A nanobody against a DUF5335 family protein from Colwellia

The target is a DUF5335 family protein from unclassified Colwellia, and the binder is a nanobody.

Target: MTKYEIEPFNWQYLLNQLSIELENKTIHVEIIGESIGDLFKARDMTLIELIYDNKKDTVKIVCDHLVHLIKSPLTISFQQDQGVMNAIEILDDNVKKNVVKFKDPFLVPRP
Starting nanobody, numbered sequentially along its chain, like the target: QVQLVESGGGLVQPRGSLRLSCAASGFTFSILLTSWYRQAPGKEREMVSTIDSRNGETNYSDSVKGRFTISRDNAKNTVYLHMNSLKPEDTAVYYCNALSFQGSPWGQGTQVTVSS

This is the structural model for those sequences.
């Protein structure tokens, strides 16, 4: 598994582009505490919007049955396995891992 | 392996012109955004111009608007920076950056020097 940690000045652009690719795709949302394991799970959600608002320093995840806000993210990373992207990991300022998993991982085609 | 190779830098007189090239190879993911940055001695690297590969949208820093033009040649997988009306303050190493879902590599840089 390979992890690409995104530089902060690229967060807004890359999340907006990924949001377009994943619009209406099935995702799972997990929140994992540093010492206590899984704090929250939502499975089989339909993604509507995934953005980073740089004015509010907030990641917004909008699904059909969930709106999740992540304030003051510390890191945002793309996770890949064998050439396909399968998850995004967002570490928040309380050191919780907010993981968005794609049900159907995808490889972005070459131009 | 992914590579970006800049070329086209050199010494030019004030009010002159140069065209910088950024040739990309080895990418397995689509390049989303290509950018030119520059860094003058003793200063931080600053954005000059960007071009979005998907819709062609361009952006420019205020210091270069109206003088520089960014463009893309899809057939050659190359992005250009056309620099006109050059000033001594444009003297810097110019770097190319390509942004994809796989990473954001930089080129080696090409020196542009504007002097009388």
């Amino acid at each position: 598994m390979t992890k690409y940690e995104i530089e902060p000045f690229n967060w807004q652009y890359l999340l907006n582009q990924l949001s377009i690719e994943l619009e209406n795709k099935t995702i799972h949302v997990e929140i994992i505490g540093e010492s206590i394991g899984d704090l929250f799970k939502a499975r089989d959600m339909t993604l509507i919007e995934l953005i980073y608002d740089n004015k509010k320093d907030t990641v917004k995840i909008v699904c059909d049955h969930l709106v999740h806000l992540i304030k003051s993210p510390l890191t945002i990373s793309f996770q890949q396995d064998q050439g396909v992207m399968n998850a995004i990991e967002i570490l928040d300022d309380n050191v919780k891992k907010n993981v968005v998993k794609f049900k159907d991982p995808f490889l972005v085609p070459r131009p | 392996q992914v590579q970006l190779v800049e070329s086209g830098g050199g010494l030019v007189q004030p009010r002159g012109s140069l065209r910088l090239s950024c040739a990309a190879s080895g990418f397995t993911f689509s390049i989303l955004l290509t950018s030119w940055y520059r860094q003058a001695p003793g200063k931080e690297r600053e954005m000059v111009s960007t071009i979005d590969s998907r819709n062609g949208e361009t952006n420019y820093s205020d210091s270069v608007k109206g003088r520089f033009t960014i463009s893309r040649d899809n057939a050659k997988n190359t992005v250009y920076l056309h620099m006109n009306s050059l000033k001594p303050e444009d003297t810097a190493v110019y770097y190319c950056n390509a942004l994809s879902f796989q990473g954001s590599p930089w080129g080696q840089g090409t020196q542009v020097t504007v002097s009388s």

Nothing here was measured in a laboratory: the structures are computed, and each effect was called from how a structure prediction model rated the interface.

1. The first mutant combined L33R in CDR1 with Q102Y in CDR3. Together they were predicted to improve binding to the target, and both were carried forward. Q102 had only grazed target residues Y4 and Q80. Y102 lay against Q80 and V108, and its side chain hydrogen-bonded to the backbone of V108. R33 kept L33's contact with target Y13, while the binder's D52 lost its hydrogen bond to that tyrosine. A plausible reason for the gain is that tyrosine offers both an aromatic face and a hydroxyl where glutamine had made little contact, though the pair was not separated.

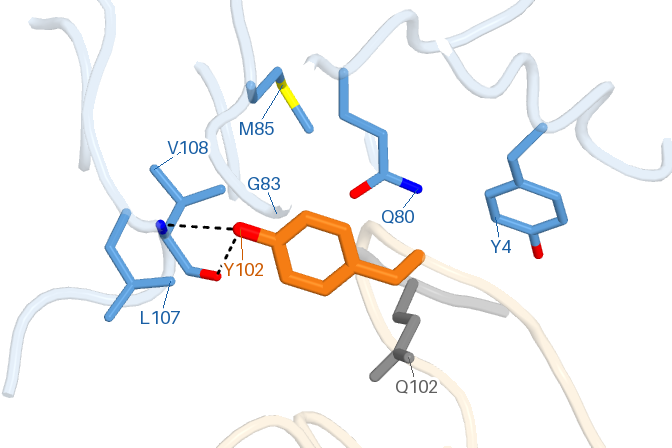
Close-up of Q102Y, with the old side chain in gray, the new one in orange and target residues Y4, Q80, G83, M85, L107 and V108 in blue. Each close-up shows one of several predicted models, with close polar atoms joined by dashes; the description keeps to bonds found in a majority of the models.

2. F101N and Y102N, neighbors in CDR3, were placed in the working design together, and the model expected them to shift binding strongly and unfavorably. The working design kept F101 and Y102. F101 had been buried among target residues Q17, L18, E21, F78, M85, V108 and P109, with Y102 beside it on Q80 and V108. The mutant had no confidently predicted placement, so its new contacts cannot be read. Two small polar amides probably could not replace that much aromatic surface.

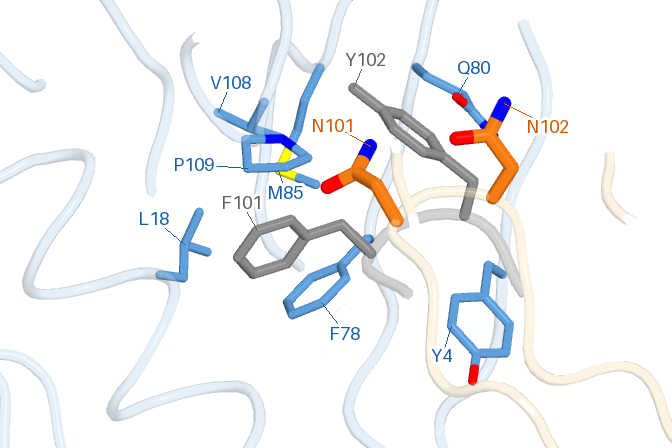
Close-up of F101N and Y102N, laid onto the earlier design's pose, with target residues Y4, L18, F78, Q80, M85, V108 and P109.

3. The next mutant carried S30D in CDR1 and F101L in CDR3. The computed annotation was affinity-lowering, and the working design stayed as it was. D30 made the same slight contact with target P109 as S30 had. L101 kept only L18 from the phenylalanine's broad set of neighbors. The binder shifted on the target, and R33 gained a hydrogen bond to N10, but F29 came away from R110 and P111. Leucine is greasy but smaller than phenylalanine and not aromatic, which may explain the loss of contact.

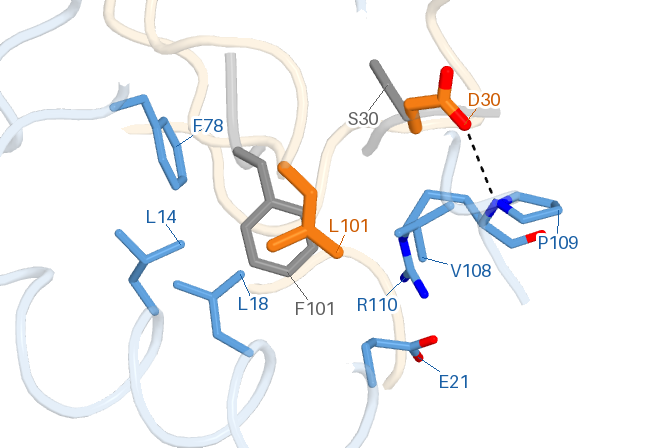
Close-up of F101L and S30D, with target residues L14, L18, E21, F78, V108, P109 and R110.

4. R33G in CDR1 and F101I in CDR3 were evaluated together. This binder was predicted to bind much more weakly than the working design, which kept R33 and F101. R33 had rested on target Y13, and F101 had filled the pocket around L18, F78, M85 and V108. No reliable placement emerged for the mutant. Glycine has no side chain to offer Y13, and isoleucine lacks an aromatic ring; either change, or both, could be responsible.

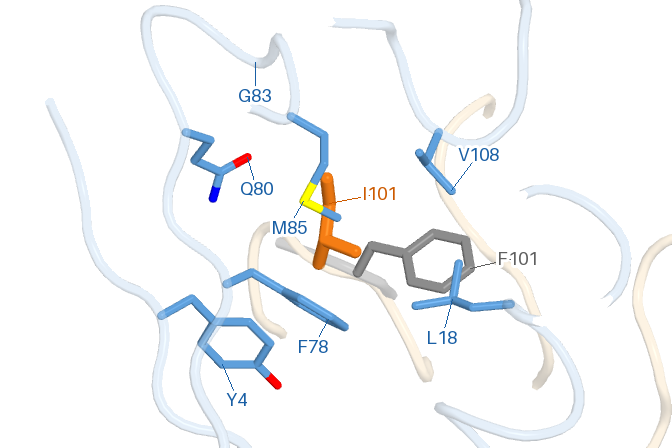
Close-up of F101I, with target residues Y4, L18, F78, Q80, G83, M85 and V108.

5. F27V in CDR1 and L99N in CDR3 came next. What they did to binding, by the model's estimate, was weaken it severely, so neither was kept. F27 had made only light contact with target L107, and V27 made no lasting contact at all. N99 still lay against N10, Y13 and L14, and even added a hydrogen bond to N10. The contacts therefore do not fully explain the size of the drop. One possibility is the cost of placing a polar amide against Y13 and L14, where leucine had been.

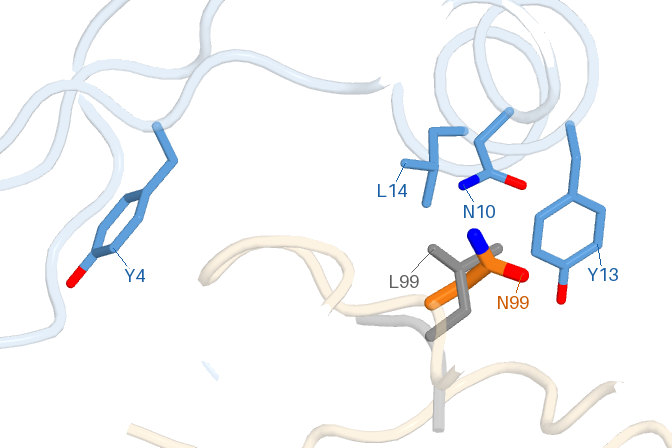
Close-up of L99N, with target residues Y4, N10, Y13 and L14.

6. D52L in CDR2 and F101T in CDR3 were predicted, as a pair, to impair binding badly, and the working design was left unchanged. D52 had been in contact with target Y13, and F101 had spanned the stretch from Q17 and L18 to V108 and P109. The mutant's placement was not predicted with confidence. Threonine is much smaller than phenylalanine and partly polar, so an underfilled pocket is a reasonable inference, but the share due to D52L is unknown.

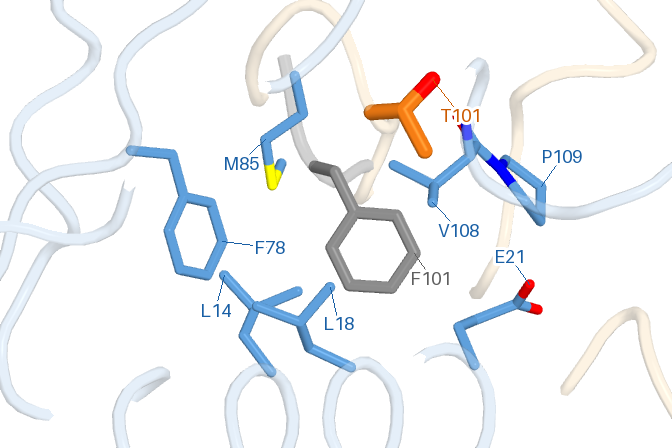
Close-up of F101T, laid onto the earlier design's pose, with target residues L14, L18, E21, F78, M85, V108 and P109.

7. F29V in CDR1 and D52L in CDR2, placed in the working design, were predicted to shift binding unfavorably, and both were dropped. F29 had covered target residues P109, R110 and P111, whereas V29 only brushed P109. L52 likewise made just a faint contact with Y13. R33 left Y13 for a hydrogen bond to N10, and L32 lost its backbone hydrogen bond to Y13. Valine's smaller side chain probably could not span the prolines that phenylalanine had covered.

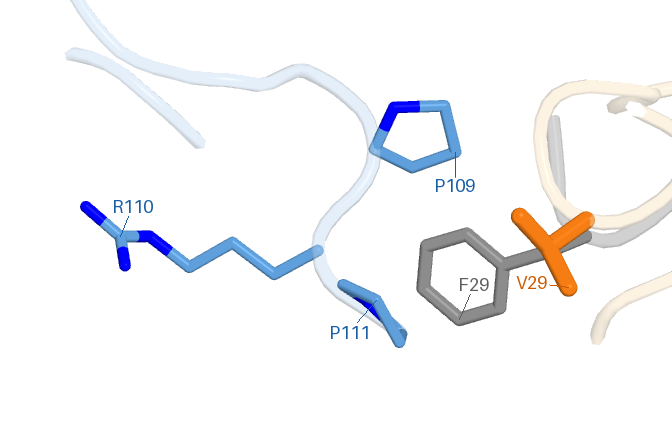
Close-up of F29V, with target residues P109, R110 and P111.

8. The next mutant paired F29G with R33M, both in CDR1. It was annotated, again by prediction, as affinity-lowering, and F29 and R33 stayed. G29 kept only a trace of contact with target P109, although the binder's F27 moved onto R110 and P111 in partial compensation. M33 still lay against Y13, as R33 had. The likelier weakness is the missing aromatic side chain at 29, though the mutant does not isolate it.

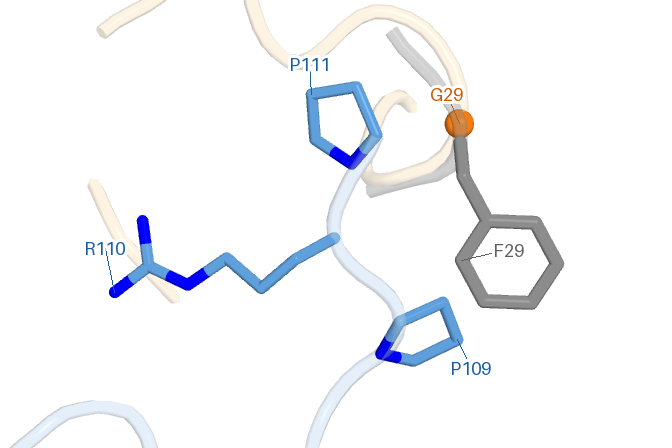
Close-up of F29G, with target residues P109, R110 and P111.

9. R33I in CDR1 and S104V in CDR3 were evaluated together. This binder was predicted to bind more weakly than the working design, which kept R33 and S104. I33 stayed on target Y13, but L32 lost its backbone hydrogen bond to that residue and D52 lost its contact there. S104 had lightly touched Y4 and N10; V104 touched only Y4. Valine cannot form side-chain hydrogen bonds, so it had little to offer polar neighbors such as N10.

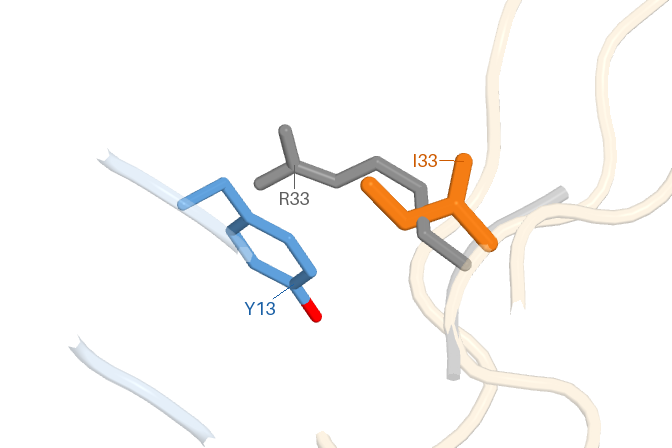
Close-up of R33I, with target residue Y13.

10. F101W and S104D, both in CDR3, followed. What they did to binding, according to the prediction, was strengthen it, and both were carried forward. W101 sat among target residues L14, Q17, L18, M85, F106 and V108, and its backbone hydrogen-bonded to Q80. D104 reached I6 and E7, its side chain bonding to the backbone of E7 and to N10, despite the like charge of E7 nearby. The binder shifted, and F27 took over P109, R110 and P111 while F29 left R110 and P111. Greater aromatic surface and new polar contacts are both credible reasons, and they were not separated.

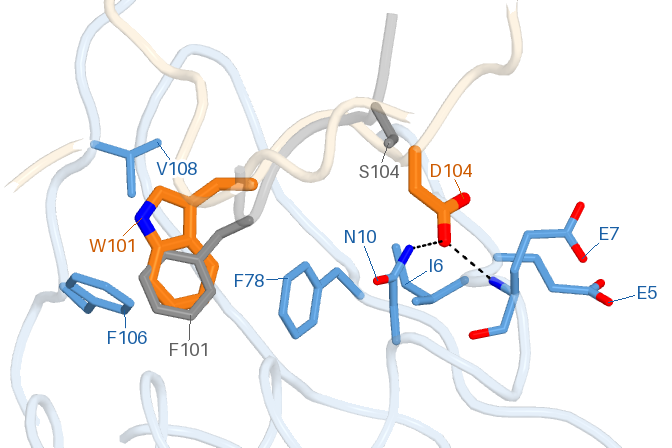
Close-up of F101W and S104D, with target residues E5, I6, E7, N10, F78, F106 and V108.

11. D52F in CDR2 and W101F in CDR3 were predicted to impair binding as a pair, and the working design kept D52 and W101. F52 still lay against target Y13 but lacked D52's hydrogen bond to it. F101 regained E21, F78 and P109, yet the backbone bond to Q80 was gone. The pose shifted too, and F27 lost its contacts with P109, R110 and P111. Phenylalanine's smaller aromatic surface may have contributed, although its list of neighbors was no shorter.

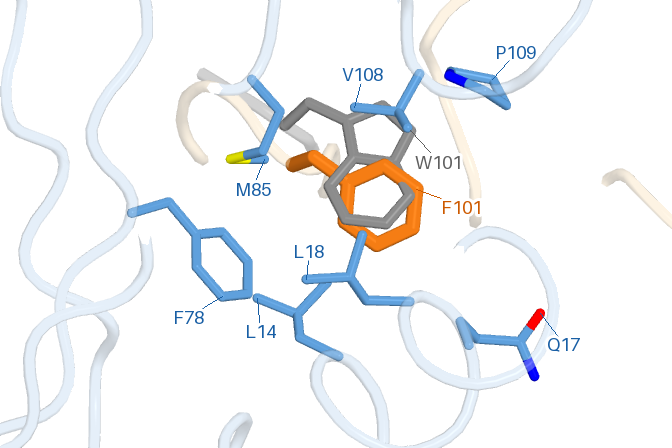
Close-up of W101F, with target residues L14, Q17, L18, F78, M85, V108 and P109.

12. R33L in CDR1 and D52W in CDR2, placed in the working design, were predicted to shift binding favorably. Both were carried forward, which returned position 33 to its starting leucine. R33 had hydrogen-bonded to target N10 and D52 to Y13; both bonds disappeared, while L33 and W52 each lay against Y13. L32 also gained contact with Q17. A broad aromatic side chain beside Y13 may be worth more than the lost polar contacts, but the benefit belongs to the pair.

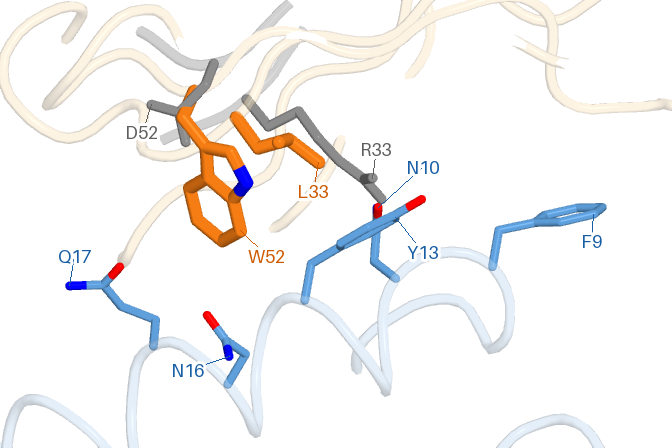
Close-up of R33L and D52W, with target residues F9, N10, Y13, N16 and Q17.

13. The next mutant held F27Y in CDR1 and D104N in CDR3. Its computed annotation was strongly affinity-lowering, and F27 and D104 were retained. F27 had rested on target P111, while D104 had touched I6 and E7 and hydrogen-bonded to N10 and the backbone of E7. The mutant gave no trustworthy placement. Asparagine is close to aspartate in size but uncharged, so the carboxylate's charge may matter here; F27Y remains a possible cause as well.

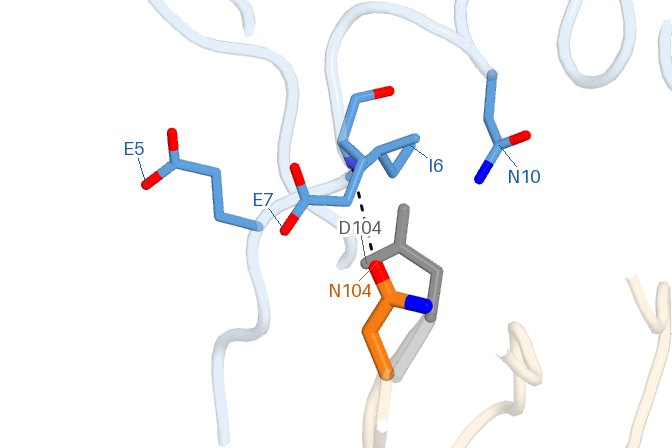
Close-up of D104N, with target residues E5, I6, E7 and N10.

14. Y102L and D104S, both in CDR3, were evaluated together. This binder was predicted to bind far more weakly than the working design, which kept both original residues. Y102 had been lying across target residues Y4, Q80, P109 and P111, its side chain bonded to the backbone of P109, and D104 had held E7 and N10. The model could not place the mutant confidently. Leucine has neither a ring nor a hydroxyl, and serine is shorter than aspartate and uncharged, so both anchors were probably weakened.

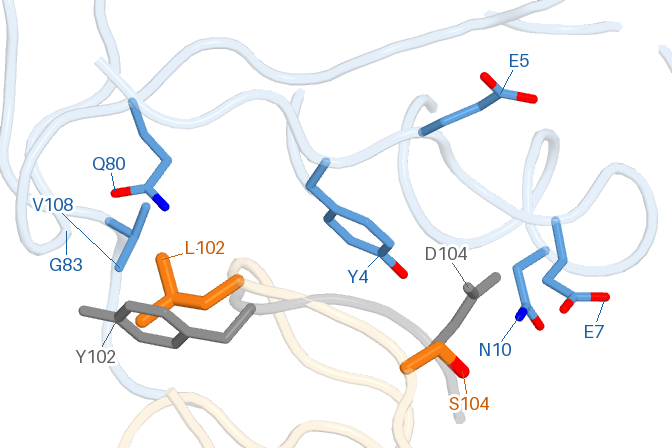
Close-up of Y102L and D104S, with target residues Y4, E5, E7, N10, Q80, G83 and V108.

15. L32M in CDR1 and G103D in CDR3 came next. What they did to binding, as modelled, was weaken it, and neither was adopted. M32 made only marginal contact with target L14 and Q17, where L32 had rested on Q17. D103 gained a backbone hydrogen bond to Y4, as did S100. Against that, W101 lost its backbone bond to Q80, and Y102 came away from Y4. Adding a charged side chain where glycine had none may have disturbed the loop.

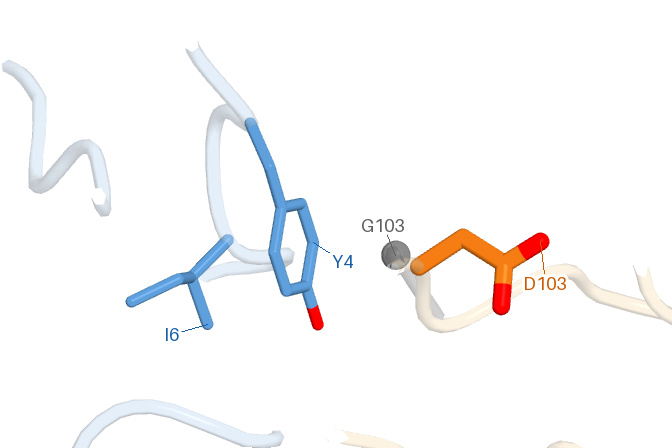
Close-up of G103D, with target residues Y4 and I6.

16. L99G and Y102W, both in CDR3, were predicted to impair binding severely, and the working design kept L99 and Y102. L99 had been lodged among target residues I6, N10, Y13 and L14. G99 merely skimmed L107, V108 and P109, and W102 held no lasting contact. The whole binder adopted a different pose. Losing leucine's side chain probably removed an anchor, but the pair cannot show whether tryptophan at 102 was also harmful.

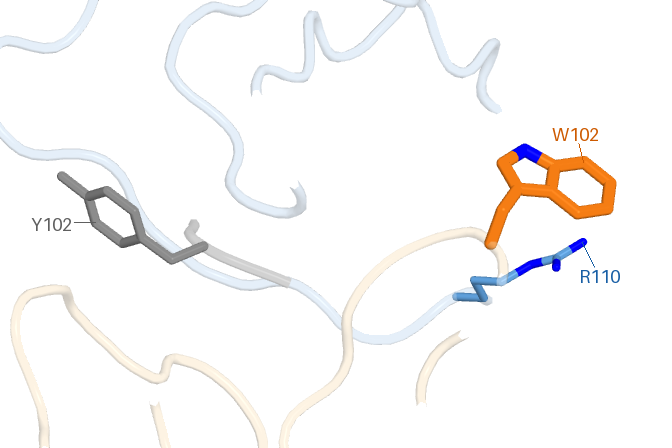
Close-up of Y102W, with the old binder laid onto the new pose and target residue R110.

The best design overall was the one reached with R33L and D52W. It differs from the starting nanobody by D52W, F101W, Q102Y and S104D, and is predicted to bind far better.

Final nanobody: QVQLVESGGGLVQPRGSLRLSCAASGFTFSILLTSWYRQAPGKEREMVSTIWSRNGETNYSDSVKGRFTISRDNAKNTVYLHMNSLKPEDTAVYYCNALSWYGDPWGQGTQVTVSS

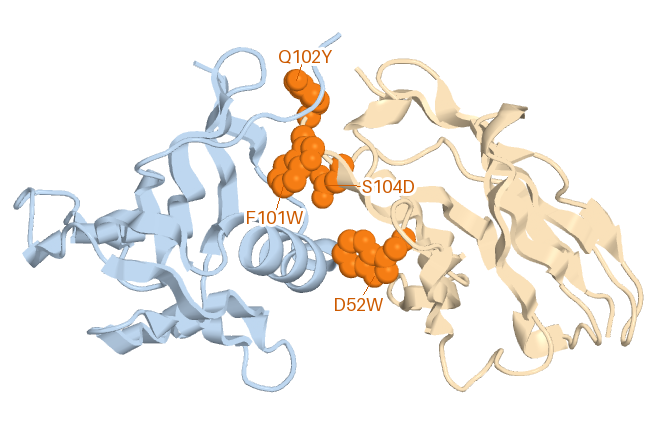
The whole final complex, with the target in pale blue, the binder in pale orange and the side chains that differ from the start as orange spheres.

What this target wants from a binder, as far as the predictions go, is a CDR3 that is both aromatic and selectively polar. Position 101 favors a large aromatic side chain against L18, M85 and V108: tryptophan featured in the best design, and asparagine, leucine, isoleucine and threonine all appeared in weaker mutants. Position 102 favors tyrosine, which combines a ring with a hydrogen bond to the target's backbone. Position 104 favors aspartate, near N10 and the backbone of E7; valine, asparagine and serine fared worse in their pairs. Position 99 favors leucine, facing I6, Y13 and L14, over asparagine or glycine.

Around Y13, tryptophan at 52 is favored, while leucine and phenylalanine there came only in weaker pairs. Position 33 is less clear, since both arginine and leucine occurred in improved designs. In CDR1, the predictions favor keeping phenylalanine at 27 and 29 and leucine at 32. The things to avoid are small or polar replacements in the pocket around 101 and loss of the side chain at 99. Because every mutant changed two positions at once, these are preferences, not isolated effects.